# An antibody Fv against a Ruminococcus methyltransferase

The starting design is an antibody Fv that sits across helices and strands of an adenine-specific DNA-methyltransferase from Ruminococcus, with VL supplying most of the contact.

Target sequence: MKIFIGGSKTVTALNDEIRKVIDIFCEQNAEILIGDCFGADKLVQRYLHEKGYRNVTVYVSGSKVRNNVGGFSTVFVDVPDGSKGYGFYAEKDKQMVLAADRGLMIWDGKSRGTKNNIIWLKIMKKPCMIYLTTGKELVCADECDI

Starting design: VH: DVQLQESGPSLVKPSQTLSLTCSVTGDTSRINKLSWIRKFPGNRLEYMGYVKRDGSAYYNPSLKSRISITRDTSKNQYYLDLNSVTTEDTATYYCANFRGDYWGQGTLVTVSA VL: DIVLTQSPATLSVTPGNSVSLSCRASQSVDQRLHWYQQKSHESPRLLIKYAAIRESGIPSRFSGSGSGTDFTLSINSVETEDFGMYFCQQRSKYSVTFGGGTKLEIK

Backbone model:
């Protein structure tokens, strides 16, 4: 099973509830697909590294890795010429949505990139759990109005 | 921390409307969907429906013709109306947060002539 | 509608022993399956959400597993305060249903 974990750049910590969900994925021997951004991406990478969990693949738009704190396997995603800003970095997210069986998004309720990941998973009819950092609550995407 | 409390009559006659109130105190922002659930004699639970903050509601299809769930956000109160009751509506009625992490104490309602 | 069938209806156990309670769905609910405990004269208490995630404050002797149609609640080393009713619940966009319950009682 392949699980896309993503989230907002504004996330500063993984609380006990987020860690419980990630631990369940590790117990299931899931392949974790994750980006190379700071915030949620880096925090989750660090946690997985500290646990000694190695079934992790870091997706990178283009050829330059921003963060791979655990020295995990890397997938480099081709980006169309001229892409920049959000459009450039979103290419890795699109590939993770396509590769994953389901998602976990750690979301501040505001960030557009994380919102788009949730929407893309929904369009693909792939289950997505959302941890809303502002309300400190875990929900399924189909329980929210996105 | 949020508290839920059901109130209303304990005895209702057949063919009348059963009307209950759920009062919410504490951190009322934690309640986005408020549910009604009932427990029949014999320990069977039935989910009755919910109402959202915007007033839209979901109803169990088996009750759809006779149930109404509403709210008054200025009072932090939620209401259950069940029309045309019979003795088979005798149950303990609960209000709860949709996710089931907060429940009222429950109120027994007997439908009897 | 989605029917949840719980088995056994009654489970007698000596404190200290471990038990497993079954919930089977009439169609796939993915992982949207939750477990509640209800002791005599109390309201239901959420134990496990989304098949396997223990609610805050629930002792670690409670665990859940399964997906799709077959789900299990496990209690390691049952304690005297664990006796009572256990219900499974599914929540989908268009349907919320409970199982018929399992009574856990002292042997």

Numbering is sequential along each chain, and binder residues are marked VH or VL. All structures are computed models, and the binding outcomes are predicted from them rather than measured.

VL Tyr50 lies against target Met129, Leu138 and Cys140 and hydrogen-bonds to Glu143, while VL Ile53 rests on target Val21. Salt bridges surround this patch: VH Lys52 pairs with target Asp145, VH Arg99 with Glu137, VL Asp30 with Arg102, VL Arg32 with Asp142, VL Lys49 with Glu17, and VL Arg91 with Glu143.

## CDR-L1 and target Arg102

VL D30G/R54Q, placed in the starting design, shifts predicted binding unfavorably. Glycine gives up the salt bridge to target Arg102 and the packing against Pro127. VL residue 54 only grazes target Lys20 before and after, so the missing aspartate is the likelier cause.

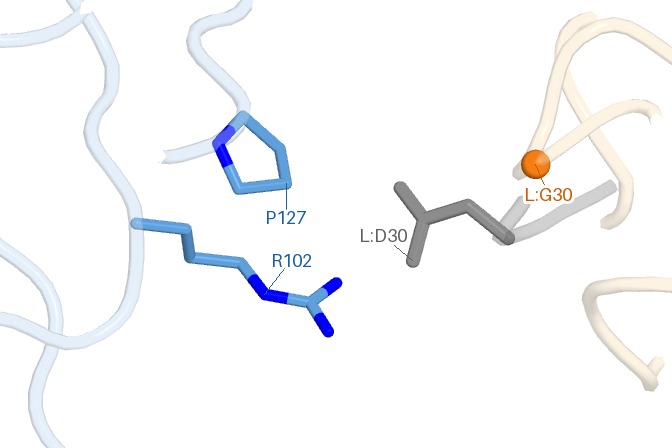
VL D30G beside target Arg102 and Pro127, with the old side chain gray, the new one orange and target residues blue. These views use one predicted model apiece and draw its polar contacts as dashes; a bond that most other predictions lack is treated as absent in the text.

Next the binder carries VH K52M/R99G and VL D30L/R54Y, and is predicted to fall far short of the running best, still the starting design. The substitutions remove the partners of target Asp145, Glu137 and Arg102 together. No reliable pose emerges, and the blame cannot be apportioned.

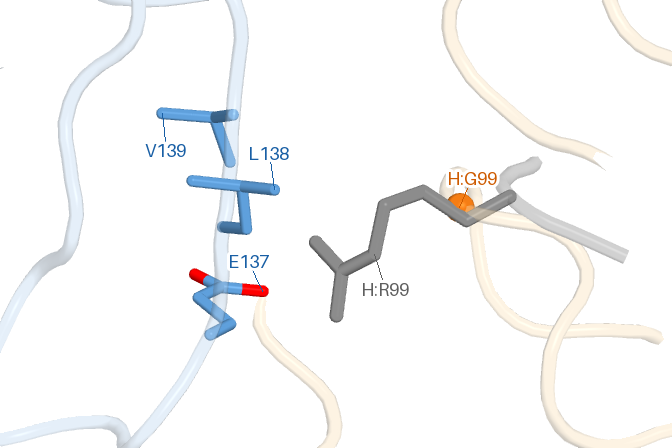
VH R99G beside target Glu137, Leu138 and Val139.

With VL D30E/R54Y, predicted binding is sharply down against the running best. Glutamate keeps the charge that pairs with target Arg102, yet the binder's placement becomes uncertain. Its extra length may fit poorly, or the fault may lie with VL Tyr54, shared with the previous step.

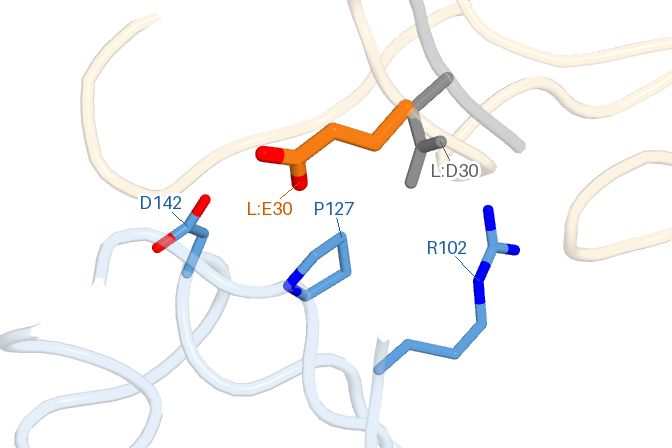
VL D30E beside target Arg102, Pro127 and Asp142.

## The loops around target Asp142 and Glu143

The VH F98Y/R99G variant outperforms the running best in predicted binding. Where phenylalanine only brushes target Glu143, tyrosine packs against it and donates a hydrogen bond, while glycine abandons the salt bridge to target Glu137. Elsewhere, VL Arg32 gains packing on target Glu143, and VL Lys93 gains a backbone hydrogen bond with target Asp142 and a salt bridge to Asp145. These gains appear to outweigh the loss, and both substitutions are carried forward.

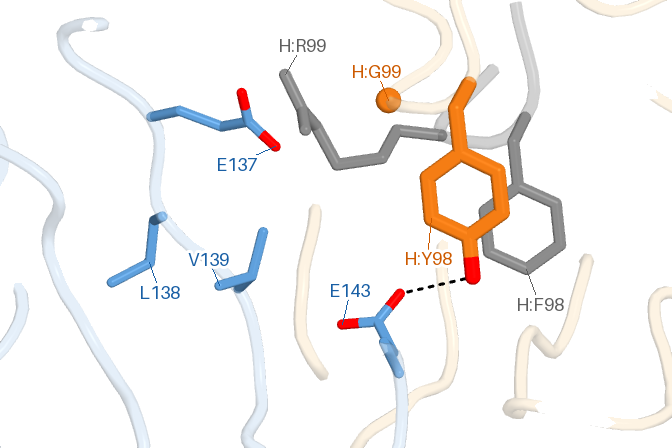
VH F98Y/R99G beside target Glu137, Leu138, Val139 and Glu143.

Placing VH R30E/K33M and VL D30V/R91N in the new running best lowers predicted binding greatly. This removes the side chains that bridge to target Arg102 and Glu143, along with VH Lys33, which hydrogen-bonds to the backbone of target Glu143. Lost polar pairing is a plausible cause, although there is no dependable pose to inspect.

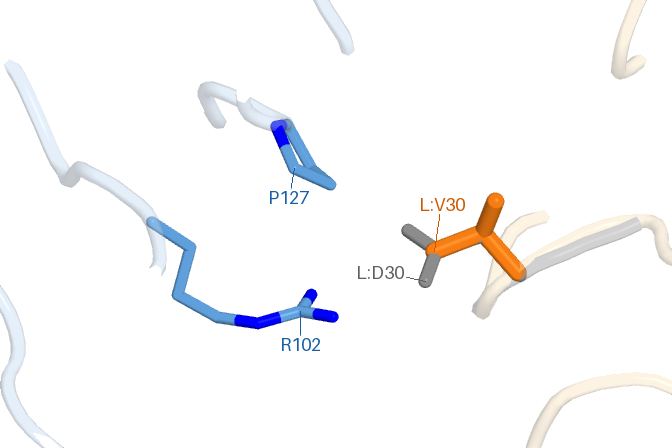
VL D30V, laid onto the earlier design's pose, beside target Arg102 and Pro127.

Carrying VH Y98F and VL Q31W/I53V/K93R, the binder is predicted to underperform the running best by a wide margin. VL Trp31 trades glutamine's hydrogen bond to target Arg102 for packing on Phe25, Arg102, Pro127 and Met129. Its neighbor VL Asp30 loses its salt bridge and ends up near the like-charged target Asp142, suggesting that the bulky ring disturbs the loop. The hydrogen bonds from VH residue 98 and VL residue 93 also vanish, and VL Arg93 approaches another positive charge, target Lys122.

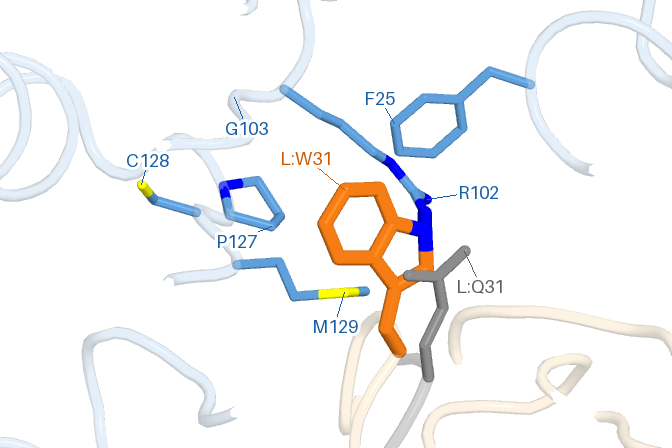
VL Q31W beside target Phe25, Arg102, Pro127 and Met129.

VL R32M/S92L sends predicted binding far below the running best and leaves the pose unresolved. VL Arg32 lies along target Cys140, Asp142 and Glu143 and pairs with the charge of Asp142, which VL Ser92 hardly reaches. Methionine and leucine probably make poor company for these carboxylates.

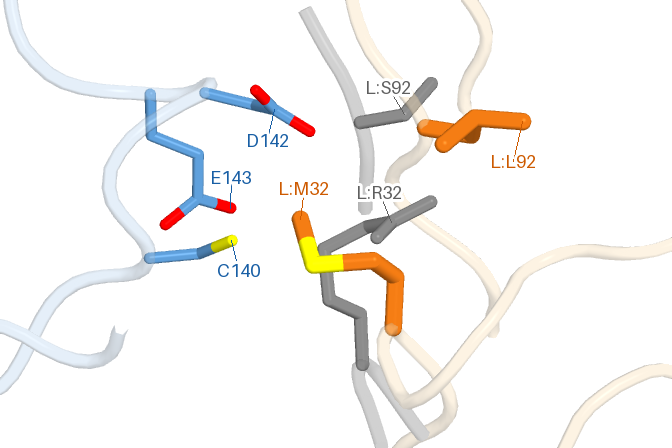
VL R32M/S92L beside target Cys140, Asp142 and Glu143.

## The flanks: the target's Glu137 strand and Lys20 helix

The variant with VH N32Y/Y98Q and VL A52L/R54D roughly parallels the running best in predicted binding. The VH substitutions forfeit hydrogen bonds to target Glu137 and Glu143, while VH Tyr32 settles on target Gly135 and VL Leu52 on target Ile24. Gains and losses may cancel. VL Asp54 retains the backbone hydrogen bond to target Lys20 that the arginine makes in the running best. None of these substitutions is kept.

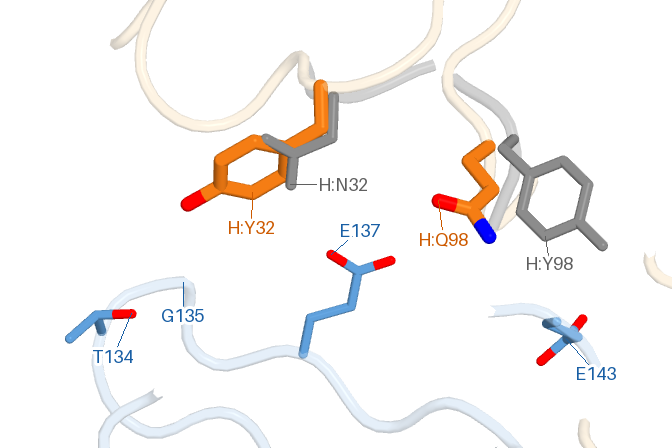
VH N32Y/Y98Q beside target Thr134, Gly135, Glu137 and Glu143.

VL E55K/S56V, placed in the running best, shifts computed binding unfavorably. VL Glu55 sits near target Glu17, so charge reversal could in principle turn repulsion into attraction, but neither new residue holds a contact. Instead, VL Arg54 loses its backbone hydrogen bond to target Lys20 and brings its positive charge close to that lysine, which may explain the decline.

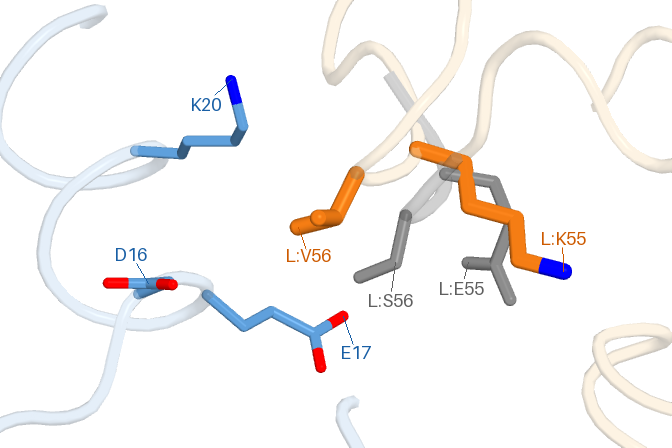
VL E55K/S56V beside target Asp16, Glu17 and Lys20.

Here the binder carries VH N32H and VL K93Y, and underperforms the running best in modelled binding. Histidine loses asparagine's hydrogen bond to target Glu137. Tyrosine preserves the backbone bond to target Asp142 but cannot replace the salt bridge to Asp145. Neither ring appears to offer compensating packing.

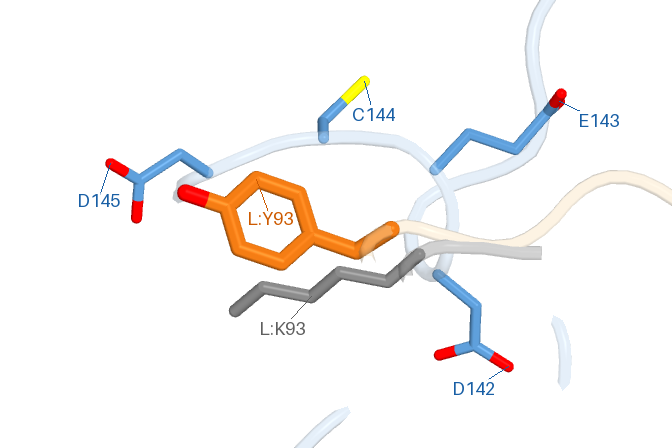
VL K93Y beside target Asp142, Glu143, Cys144 and Asp145.

With VH G99L and VL A52L, predicted binding is up against the running best. VH Leu99 covers target Glu137 and Val139, where glycine has no lasting contact, and VL Leu52 packs against target Ile24, which alanine scarcely reaches. Added nonpolar contact probably accounts for the gain, though neither leucine is tested alone. Both are carried forward.

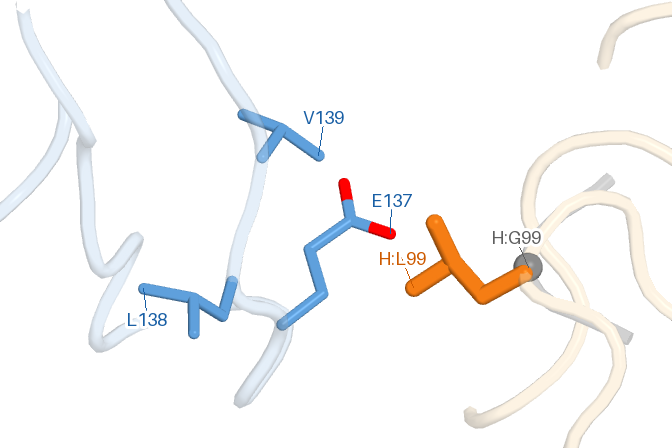
VH G99L beside target Glu137, Leu138 and Val139.

## The VL loops and the neighboring VH surface

The variant with VH A57T and VL Q31W falls far behind the running best in predicted binding. VH residue 57 makes no stable contact in either form, which points toward the tryptophan. Once again it replaces the hydrogen bond to target Arg102 with packing, and VL Asp30 comes close to target Asp142.

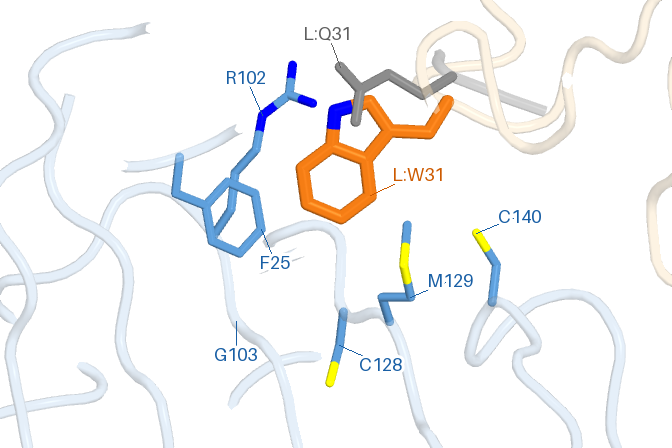
VL Q31W beside target Phe25, Arg102, Met129 and Cys140.

Introducing VH K52Y/Y98P and VL R32N/I53V weakens predicted binding severely. The side chains pairing with target Asp145 and Asp142 are gone, and those resting on Glu143 and Ile24 shrink. Proline may also distort CDR-H3, but the pose is too uncertain to tell.

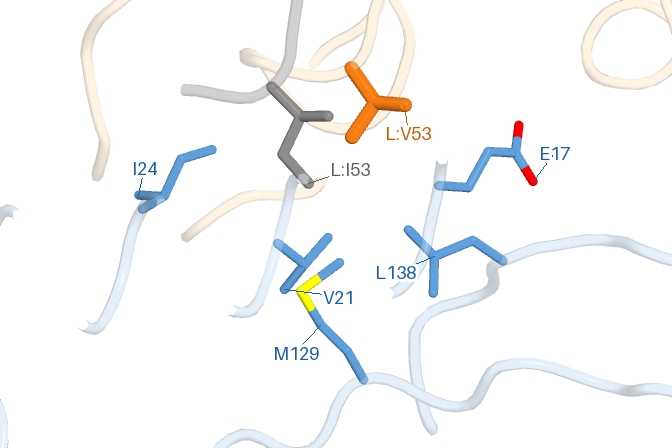
VL I53V beside target Glu17, Val21, Ile24, Met129 and Leu138.

Bearing VH I31V/Y98F and VL R54L/K93P, the binder is predicted to outperform the running best. By this stage VL Lys93 only skims target Asp142, whereas proline packs against it and may stiffen the loop. VH Tyr98 no longer hydrogen-bonds to target Glu143, so phenylalanine supplies the same kind of contact. VL Leu54 keeps the backbone bond to target Lys20, and VH Val31 stays out of steady contact. Proline makes the clearest difference in contacts, but the credit belongs to the set, which is carried forward.

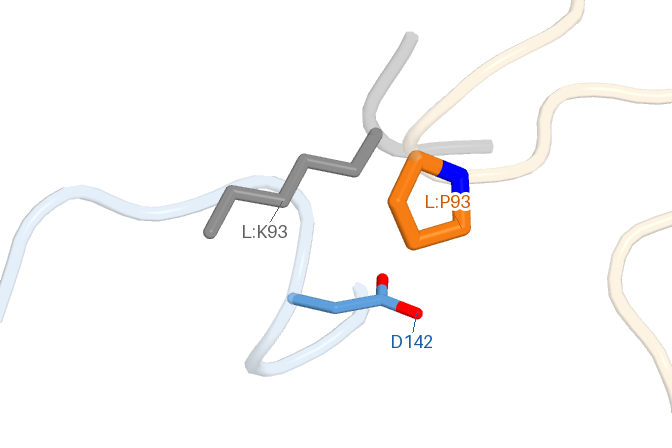
VL K93P beside target Asp142.

With VL R32Y/P93G, predicted binding drops far below the running best. Tyrosine still lies on target Cys140 but lacks the salt bridge to Asp142, and glycine surrenders proline's packing on that same aspartate. Contact with target Cys140 seems no substitute for engaging Asp142.

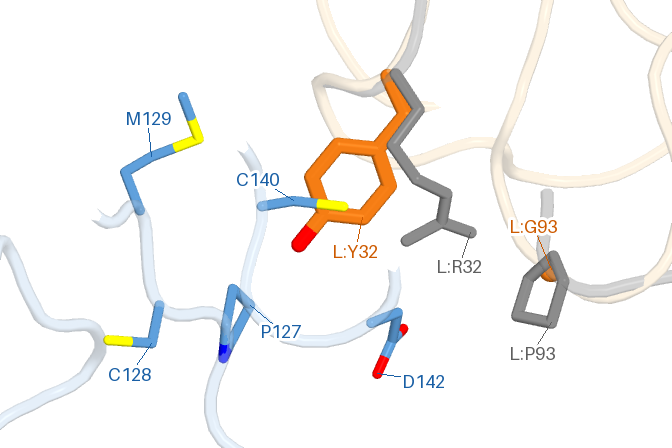
VL R32Y/P93G beside target Pro127, Met129, Cys140 and Asp142.

## The assembled interface

The best design overall differs from the start by VH I31V/R99L and VL A52L/R54L/K93P. It is predicted to bind far better, and its interface is modelled with confidence.

Final design: VH: DVQLQESGPSLVKPSQTLSLTCSVTGDTSRVNKLSWIRKFPGNRLEYMGYVKRDGSAYYNPSLKSRISITRDTSKNQYYLDLNSVTTEDTATYYCANFLGDYWGQGTLVTVSA VL: DIVLTQSPATLSVTPGNSVSLSCRASQSVDQRLHWYQQKSHESPRLLIKYALILESGIPSRFSGSGSGTDFTLSINSVETEDFGMYFCQQRSPYSVTFGGGTKLEIK

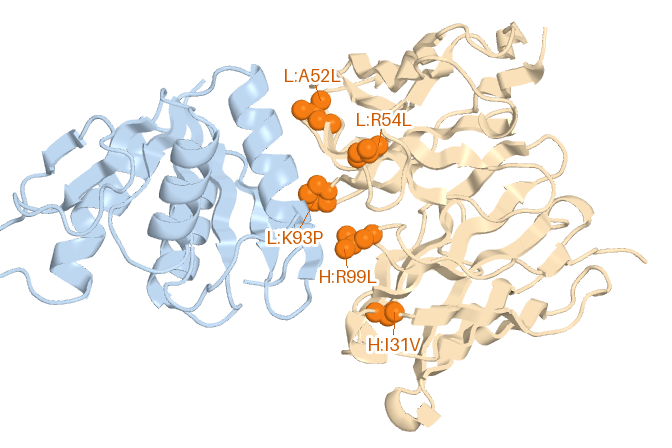
The final complex, with the target pale blue, the binder pale orange and side chains that differ from the start as orange spheres.

The predictions favor a binder that answers the target's acids with positive side chains: VL Arg32 for Asp142, VL Arg91 for Glu143, VH Lys52 for Asp145 and the never-varied VL Lys49 for Glu17. Target Arg102 is best served by VL Asp30 and Gln31.

Alongside these pairs, they favor aromatic rings at VL 50 and VH 98, aliphatic side chains at VL 52 and 53 against target Val21 and Ile24, leucine at VH 99 over target Val139, and proline at VL 93. VL 54 bonds through its backbone and accepts several side chains, though tyrosine there appears only in much poorer variants.

They disfavor tryptophan at VL 31, replacement of VL Asp30 or Arg32, and the VL E55K/S56V pair. Because every step combines substitutions, each single-position preference remains an inference.